# Side-chain replacements in a minibinder against a type III secretion effector

The target is a type III secretion system effector protein from Enterobacterales.

Target sequence: MKDAYESVRKTKHGKEMIDKLESSNHTYIFREPRKGMEHTCYDPTEFIFYIEKDSDHTSCQSQGKDKACKMTPTPLSVVIAHEMGHAMGEKDDDPGHMNNVKKYENPVRKEMGIPDRMKY

Starting binder sequence: LAKIFFEDDLDFVSDEEFDRLFEEFYRENYDRVRREVEQDPDYPDPDSEAAIRESARNQHKKKLFEEHAAAQ

Predicted starting complex, target first:
Amino acid sequence: MKDAYESVRKTKHGKEMIDKLESSNHTYIFREPRKGMEHTCYDPTEFIFYIEKDSDHTSCQSQGKDKACKMTPTPLSVVIAHEMGHAMGEKDDDPGHMNNVKKYENPVRKEMGIPDRMKY
Amino acid sequence: LAKIFFEDDLDFVSDEEFDRLFEEFYRENYDRVRREVEQDPDYPDPDSEAAIRESARNQHKKKLFEEHAAAQ
Repeated sequence: MKDAYESVRKTKHGKEMIDKLESSNHTYIFREPRKGMEHTCYDPTEFIFYIEKDSDHTSCQSQGKDKACKMTPTPLSVVIAHEMGHAMGEKDDDPGHMNNVKKYENPVRKEMGIPDRMKY
Repeated sequence: LAKIFFEDDLDFVSDEEFDRLFEEFYRENYDRVRREVEQDPDYPDPDSEAAIRESARNQHKKKLFEEHAAAQ
């Protein structure tokens, strides 16, 4: 999990998010989900990133213009970048839930040479 | 001060010592943590000692990390 976090820091957009976390008045913990918790998420009340390390995270990844996106394994670093976007204030409450992906996840993907995520 | 902690880096205290310190923290903070859990939509409100203990455990970990970092 720490190595994936540091991979996000190597990107410009990832470093901007991390600098905000590290300069805040809050203490953050990255951990596995609680027993009975369904999935990877961010808790904005406790400032906890719940990250499933061993889950088969997938997302519909671009295959280029005029092709349907393909469900593709998501690197843990990209998973972490998405959840940091929630800590930046993007709460998946928009229609289609793509604001966090467009604003925080896809810029990190682009810097890592990973095609854009096309659907929530 | 370090503000980002990874649960796997909680290795500066033994599991036995962690559990001993946690029981003291839990006893001292139970009423406060219970109220916080009852108000948190991410914790279902079962009759849930388990949810209260888990939240208290997260808070205790933060405290241990912060104290350890400050001592370095």

Every structure and binding outcome here comes from computation, not experiment.

## The binder's strand and flanking loops

Following Asp8→His in the binder, the complex is predicted to be less stable. Asp8 forms a salt bridge with target Lys53, which a mostly neutral histidine probably cannot sustain, and the mutant has no reliable pose. The starting design remains the template, meaning the best design so far, from which each mutant is made and against which it is judged.

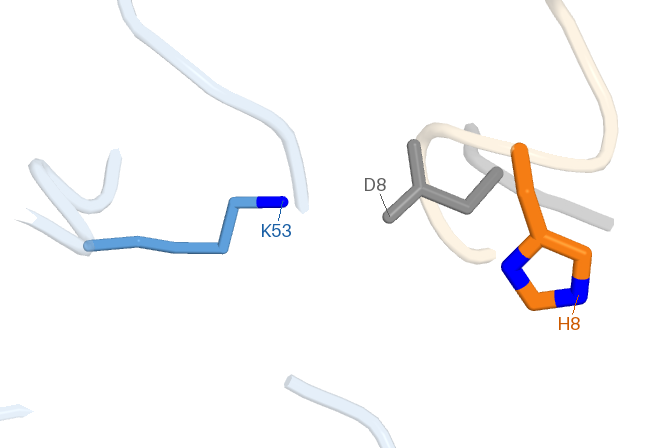
Asp8→His beside target Lys53, with the old side chain gray, the new one orange and target residues blue. Each close-up shows one of several predicted models, with close polar atoms joined by dashes; a bond that most other predictions lack is treated as absent in the text.

With Ile4→Asp/Tyr43→Arg applied, predicted binding is reduced. Binder Ile4 nestles among target Tyr5, Leu21, Glu22, Tyr28 and Phe30, while binder Tyr43 rests against target Arg34. No trustworthy pose emerges. A carboxylate in a largely hydrophobic patch could be responsible, as could two arginines side by side.

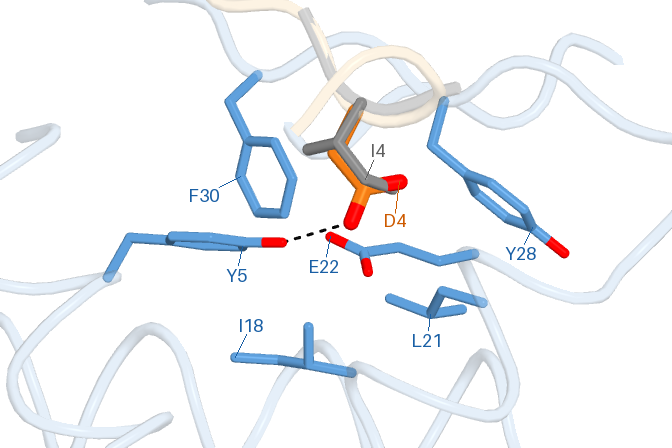
Ile4→Asp among target Tyr5, Ile18, Leu21, Glu22, Tyr28 and Phe30.

In the model, Lys3→Arg/Phe22→Leu appears to compromise binding. Binder Lys3 pairs with target Tyr28 through a backbone hydrogen bond that arginine could also make, and binder Phe22 has no steady target contact. The mutant's placement is uncertain, and these contacts do not explain the loss.

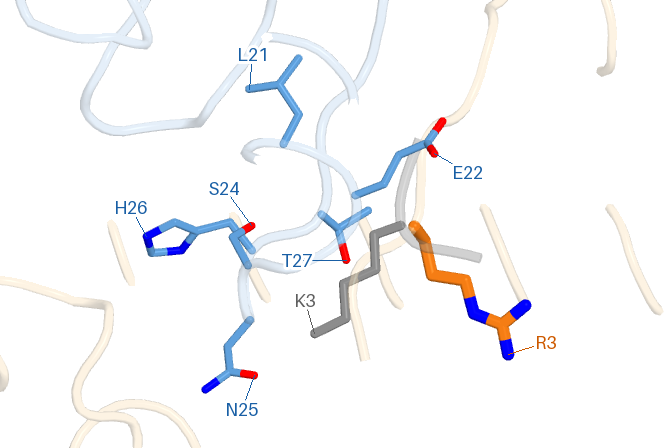
Lys3→Arg near target Leu21, Glu22 and Ser24 through Thr27.

After Glu7→Phe, the modelled complex is less stable. Binder Glu7 makes a backbone hydrogen bond with target Phe30 and lies along target Arg31, forming a salt bridge. The mutant does not dock convincingly, plausibly because phenylalanine cannot supply that charge pairing.

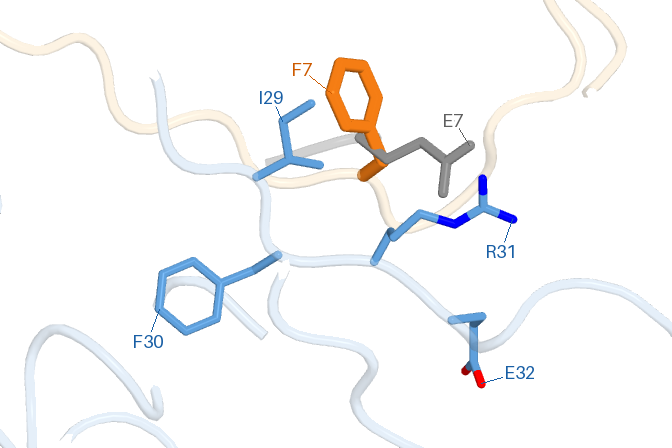
Glu7→Phe beside target Ile29, Phe30, Arg31 and Glu32.

With Lys3→Tyr/Phe6→Val in place, binding is expected to be greatly reduced. Binder Phe6 packs against target Met1, Lys2, Tyr5 and Phe30, a surface valine is probably too small to cover. Tyrosine could in principle keep the backbone bond to target Tyr28, but no dependable pose results, and neither replacement is tested alone.

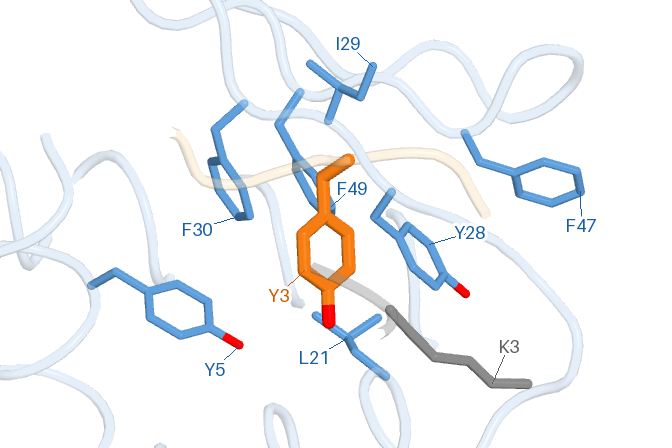
Lys3→Tyr laid onto the template's pose, with target residues including Tyr5, Leu21, Tyr28 and Phe30.

By the calculation, Asp8→Glu appears to boost binding greatly. Position 8 gives up its salt bridge with target Lys53 and packs against target Lys2 instead. Binder Asp9 also gains packing on that lysine, and binder Tyr43 now touches and hydrogen-bonds to target Glu46. The extra methylene may let the loop settle better while staying acidic. This mutant becomes the template.

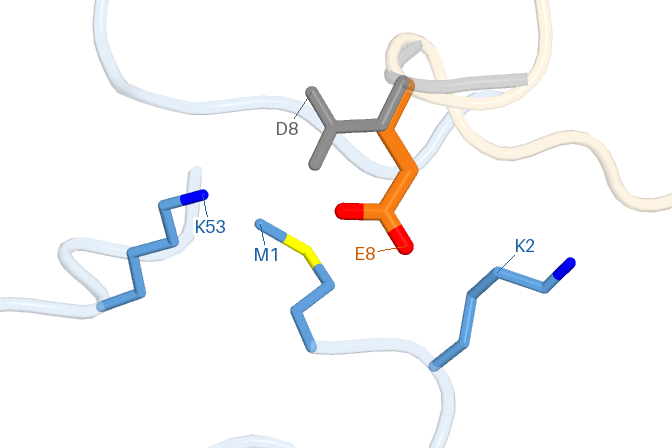
Asp8→Glu with target Met1, Lys2 and Lys53.

Following Phe5→Glu/Glu8→Gln, the complex is predicted to be far less stable, with no clear binding mode. Binder Phe5 covers target Thr27 while its backbone pairs with target Tyr28 and Phe30. Glutamate may support that strand poorly, and glutamine removes a negative charge beside target Lys2.

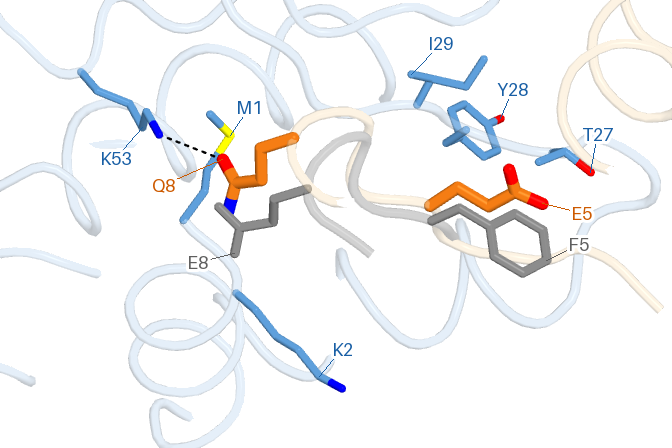
Phe5→Glu/Glu8→Gln near target Lys2, Thr27, Tyr28, Ile29 and Lys53.

## The second helix and the strand

With Lys61→Pro applied, computed binding is sharply reduced. Binder Lys61 sits near the like charge of target Arg31, so removing it might seem helpful. However, proline lacks a backbone amide hydrogen and probably distorts this helix, and the mutant cannot be placed with confidence.

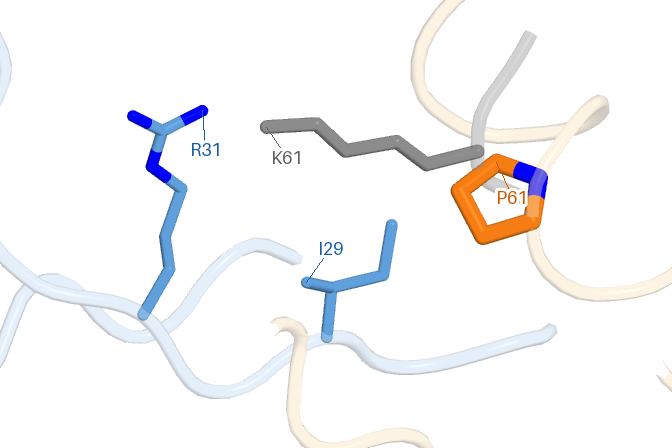
Lys61→Pro beside target Ile29 and Arg31.

In the prediction, Ile4→Arg/Glu8→Tyr appears to compromise binding severely, leaving the pose unresolved. Like aspartate earlier, arginine brings charge to the hydrophobic patch around target Leu21 and Phe30. Tyrosine also replaces the acid beside target Lys2, so either replacement could contribute.

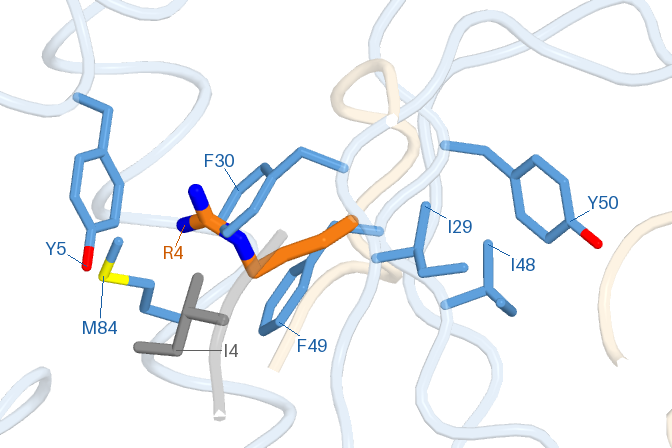
Ile4→Arg laid onto the template's pose, with target residues including Tyr5, Ile29, Phe30 and Tyr50.

After Asp9→Glu/Glu54→Lys, the modelled complex is much less stable. Binder Glu9 keeps the salt bridge to target Lys2, but positions 8 and 9 both stop packing there. Binder Glu54 forms a salt bridge with target Arg31 and leans on Arg34, whereas lysine contacts target Glu46 instead. The pose shifts, and binder Asp40 leaves target Thr45. Charge reversal beside two arginines is a plausible cause, though not an isolated one.

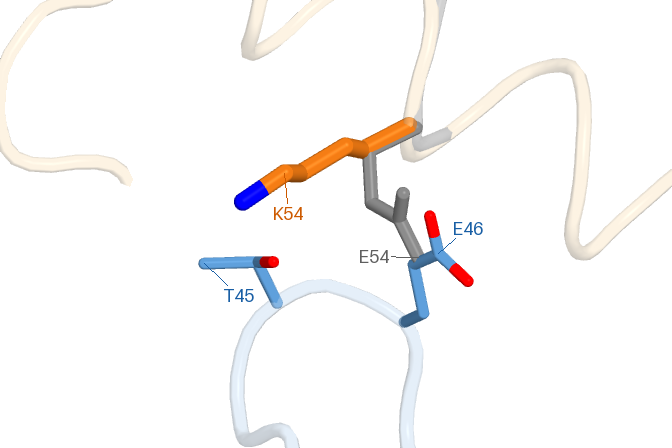
Glu54→Lys near target Thr45 and Glu46, with the old binder laid onto the new pose.

With Phe5→Met/Glu54→Gln in place, expected binding falls steeply, and no credible pose is found. Methionine replaces the ring over target Thr27 with a flexible chain. Glutamine preserves glutamate's shape but cannot form the salt bridge to target Arg31. Both losses may matter.

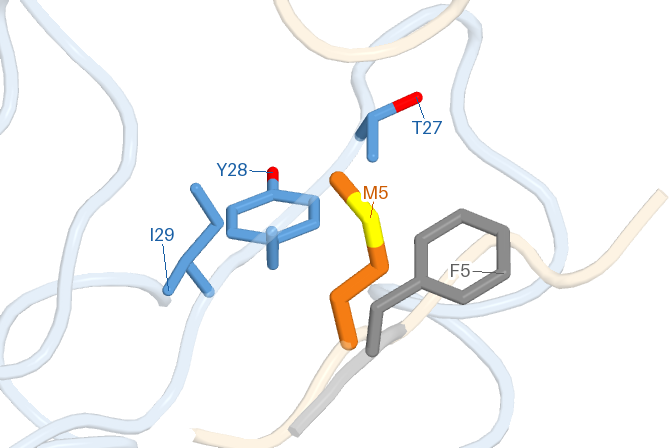
Phe5→Met beside target Thr27, Tyr28 and Ile29.

By the calculation, Glu54→Asp/Ser55→Arg appears to weaken binding greatly. Aspartate keeps the charge but may not reach target Arg31, while bulky arginine replaces a serine that hydrogen-bonds to target Glu46. Without a reliable pose, poor reach and crowding both remain guesses.

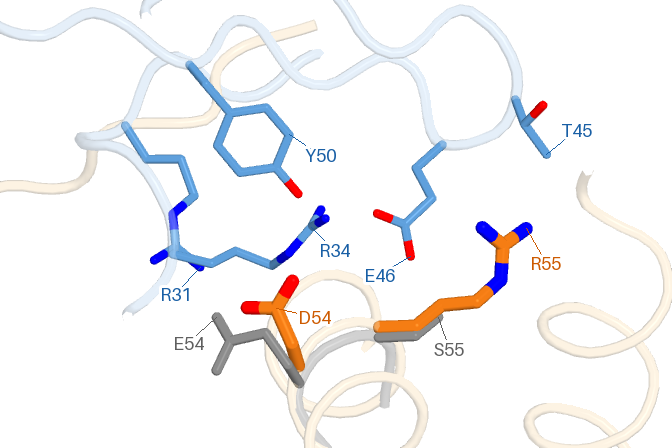
Glu54→Asp/Ser55→Arg laid onto the template's pose, near target Arg31, Arg34, Thr45, Glu46 and Tyr50.

## The interface rim and surrounding positions

Following Asp40→Glu/Glu66→Trp, the complex is predicted to be less stable. Position 40 still touches target Thr45 and escapes the like charges of target Asp43 and Glu46. Tryptophan keeps the packing and hydrogen bond at target Thr27. Elsewhere, binder Glu54 gains a salt bridge to target Arg34, while binder Asp42 loses its backbone hydrogen bond to that arginine. These mixed changes do not clearly explain the result.

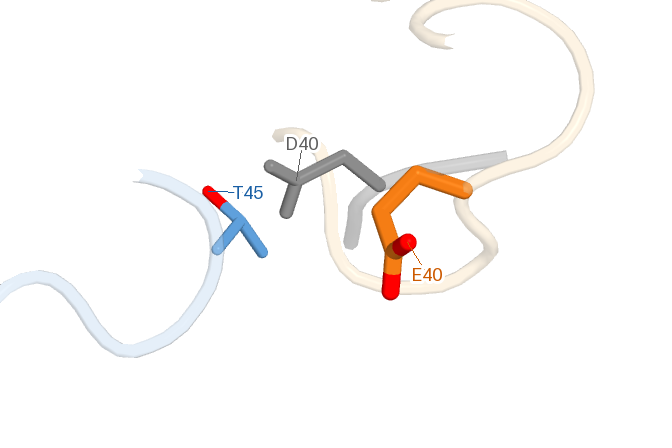
Asp40→Glu beside target Thr45, with the old binder laid onto the new pose.

With Glu54→Lys/Glu66→Arg applied, modelled binding is reduced. Binder Lys54 only grazes target Asp43 and Tyr50, again forfeiting the salt bridge to target Arg31. Binder Arg66 keeps a hydrogen bond to target Thr27 but loses the packing, and binder Glu8 slips off target Lys2. Losing the acid at position 54 probably contributes.

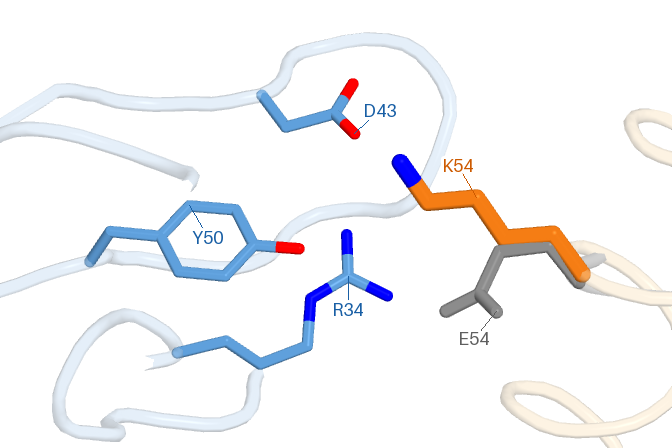
Glu54→Lys near target Arg34, Asp43 and Tyr50, with the old binder laid onto the new pose.

In the model, Ala2→Gln/His60→Leu appears to boost binding. Neither position contacts the target steadily, before or after, and binder Ser55 loses its hydrogen bond to target Glu46. The contacts therefore do not explain the gain, although leucine might favor the binder's own helix. Both replacements join Glu8 in the template.

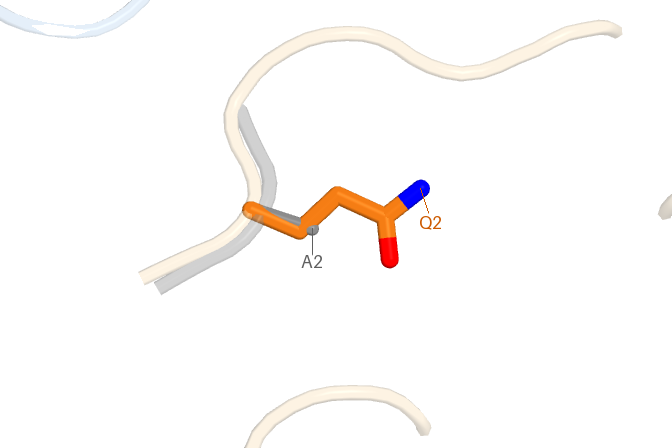
Ala2→Gln, with no target residue close enough to draw.

After Asp15→Pro/Asp45→Val, the computed complex is less stable. Neither the old nor the new residues touch the target consistently. Binder Ser55 regains its hydrogen bond, but binder Asp42 loses its backbone bond to target Arg34 and its packing on target Asp43. An indirect effect on the binder's shape is possible.

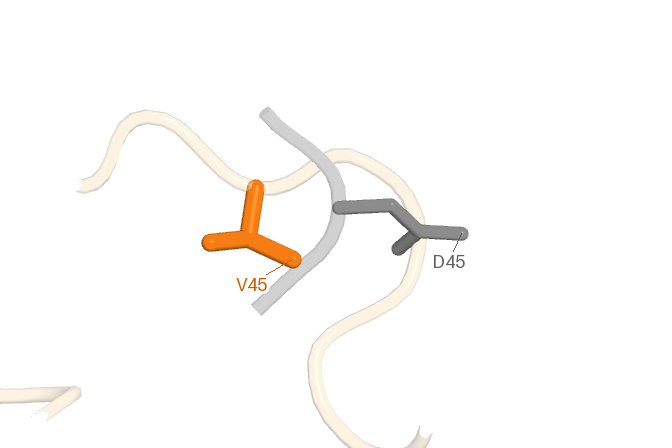
Asp45→Val, with no target residue close enough to draw.

With Arg57→Tyr/Lys61→Leu applied, predicted binding is roughly maintained. Binder Tyr57 gains packing on target Arg31, while Leu61 removes a like charge and just brushes target Ile29 and Arg31. Binder Glu54 and Ser55 gain hydrogen bonds to target Tyr50 and Glu46, respectively, perhaps offset by the lost bond between binder Asp42 and target Arg34. Tolerance of leucine here suggests that proline's problem at position 61 lies in the backbone. The template is unchanged.

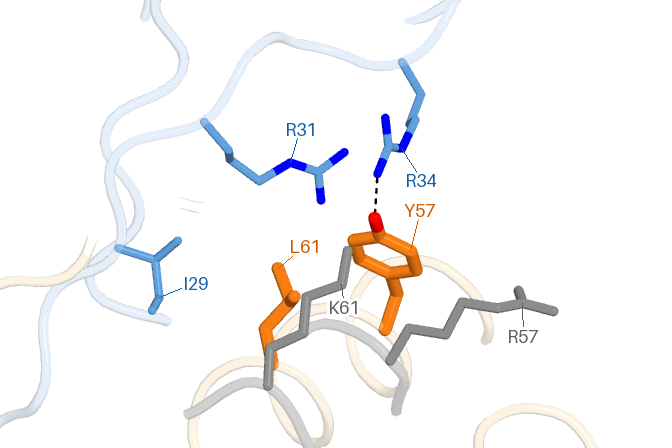
Arg57→Tyr/Lys61→Leu near target Ile29, Arg31 and Arg34.

## The whole interface

The best design carries Ala2→Gln/Asp8→Glu/His60→Leu. Its interface is confidently modelled, and it is predicted to bind far better than the starting design.

Final binder sequence: LQKIFFEEDLDFVSDEEFDRLFEEFYRENYDRVRREVEQDPDYPDPDSEAAIRESARNQLKKKLFEEHAAAQ

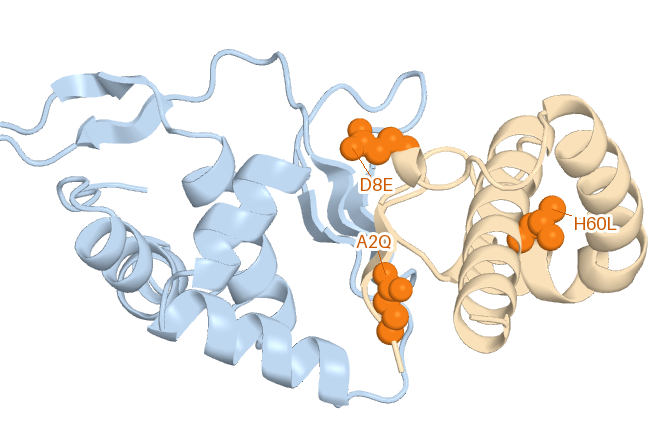
The final complex, with the target pale blue, the binder pale orange and side chains that differ from the start as orange spheres.

The predictions favor a binder strand that pairs with the backbone of target Tyr28 and Phe30 and carries hydrophobic Ile4, Phe5 and Phe6. An acidic loop follows, with binder Glu7 facing target Arg31 and binder Glu8 and Asp9 against target Lys2. Glutamate at position 8 is the only gain traced to a single replacement.

On the second helix, the favored design keeps Glu54 beside target Arg31 and Arg34, although every replacement there comes paired with another. Binder Asn58, Lys62 and Glu66 supply hydrogen bonds, and aromatic Phe65 and the loop's Tyr43 add packing, but positions 58, 62 and 65 are untested. Gln2 and Leu60 are favored as a pair.

The predictions argue against phenylalanine at binder position 7, histidine at 8 and proline at 61. More tentatively, they disfavor charge at 4 or 5, a small side chain at 6, and shortening, neutralizing or reversing the acid at 54.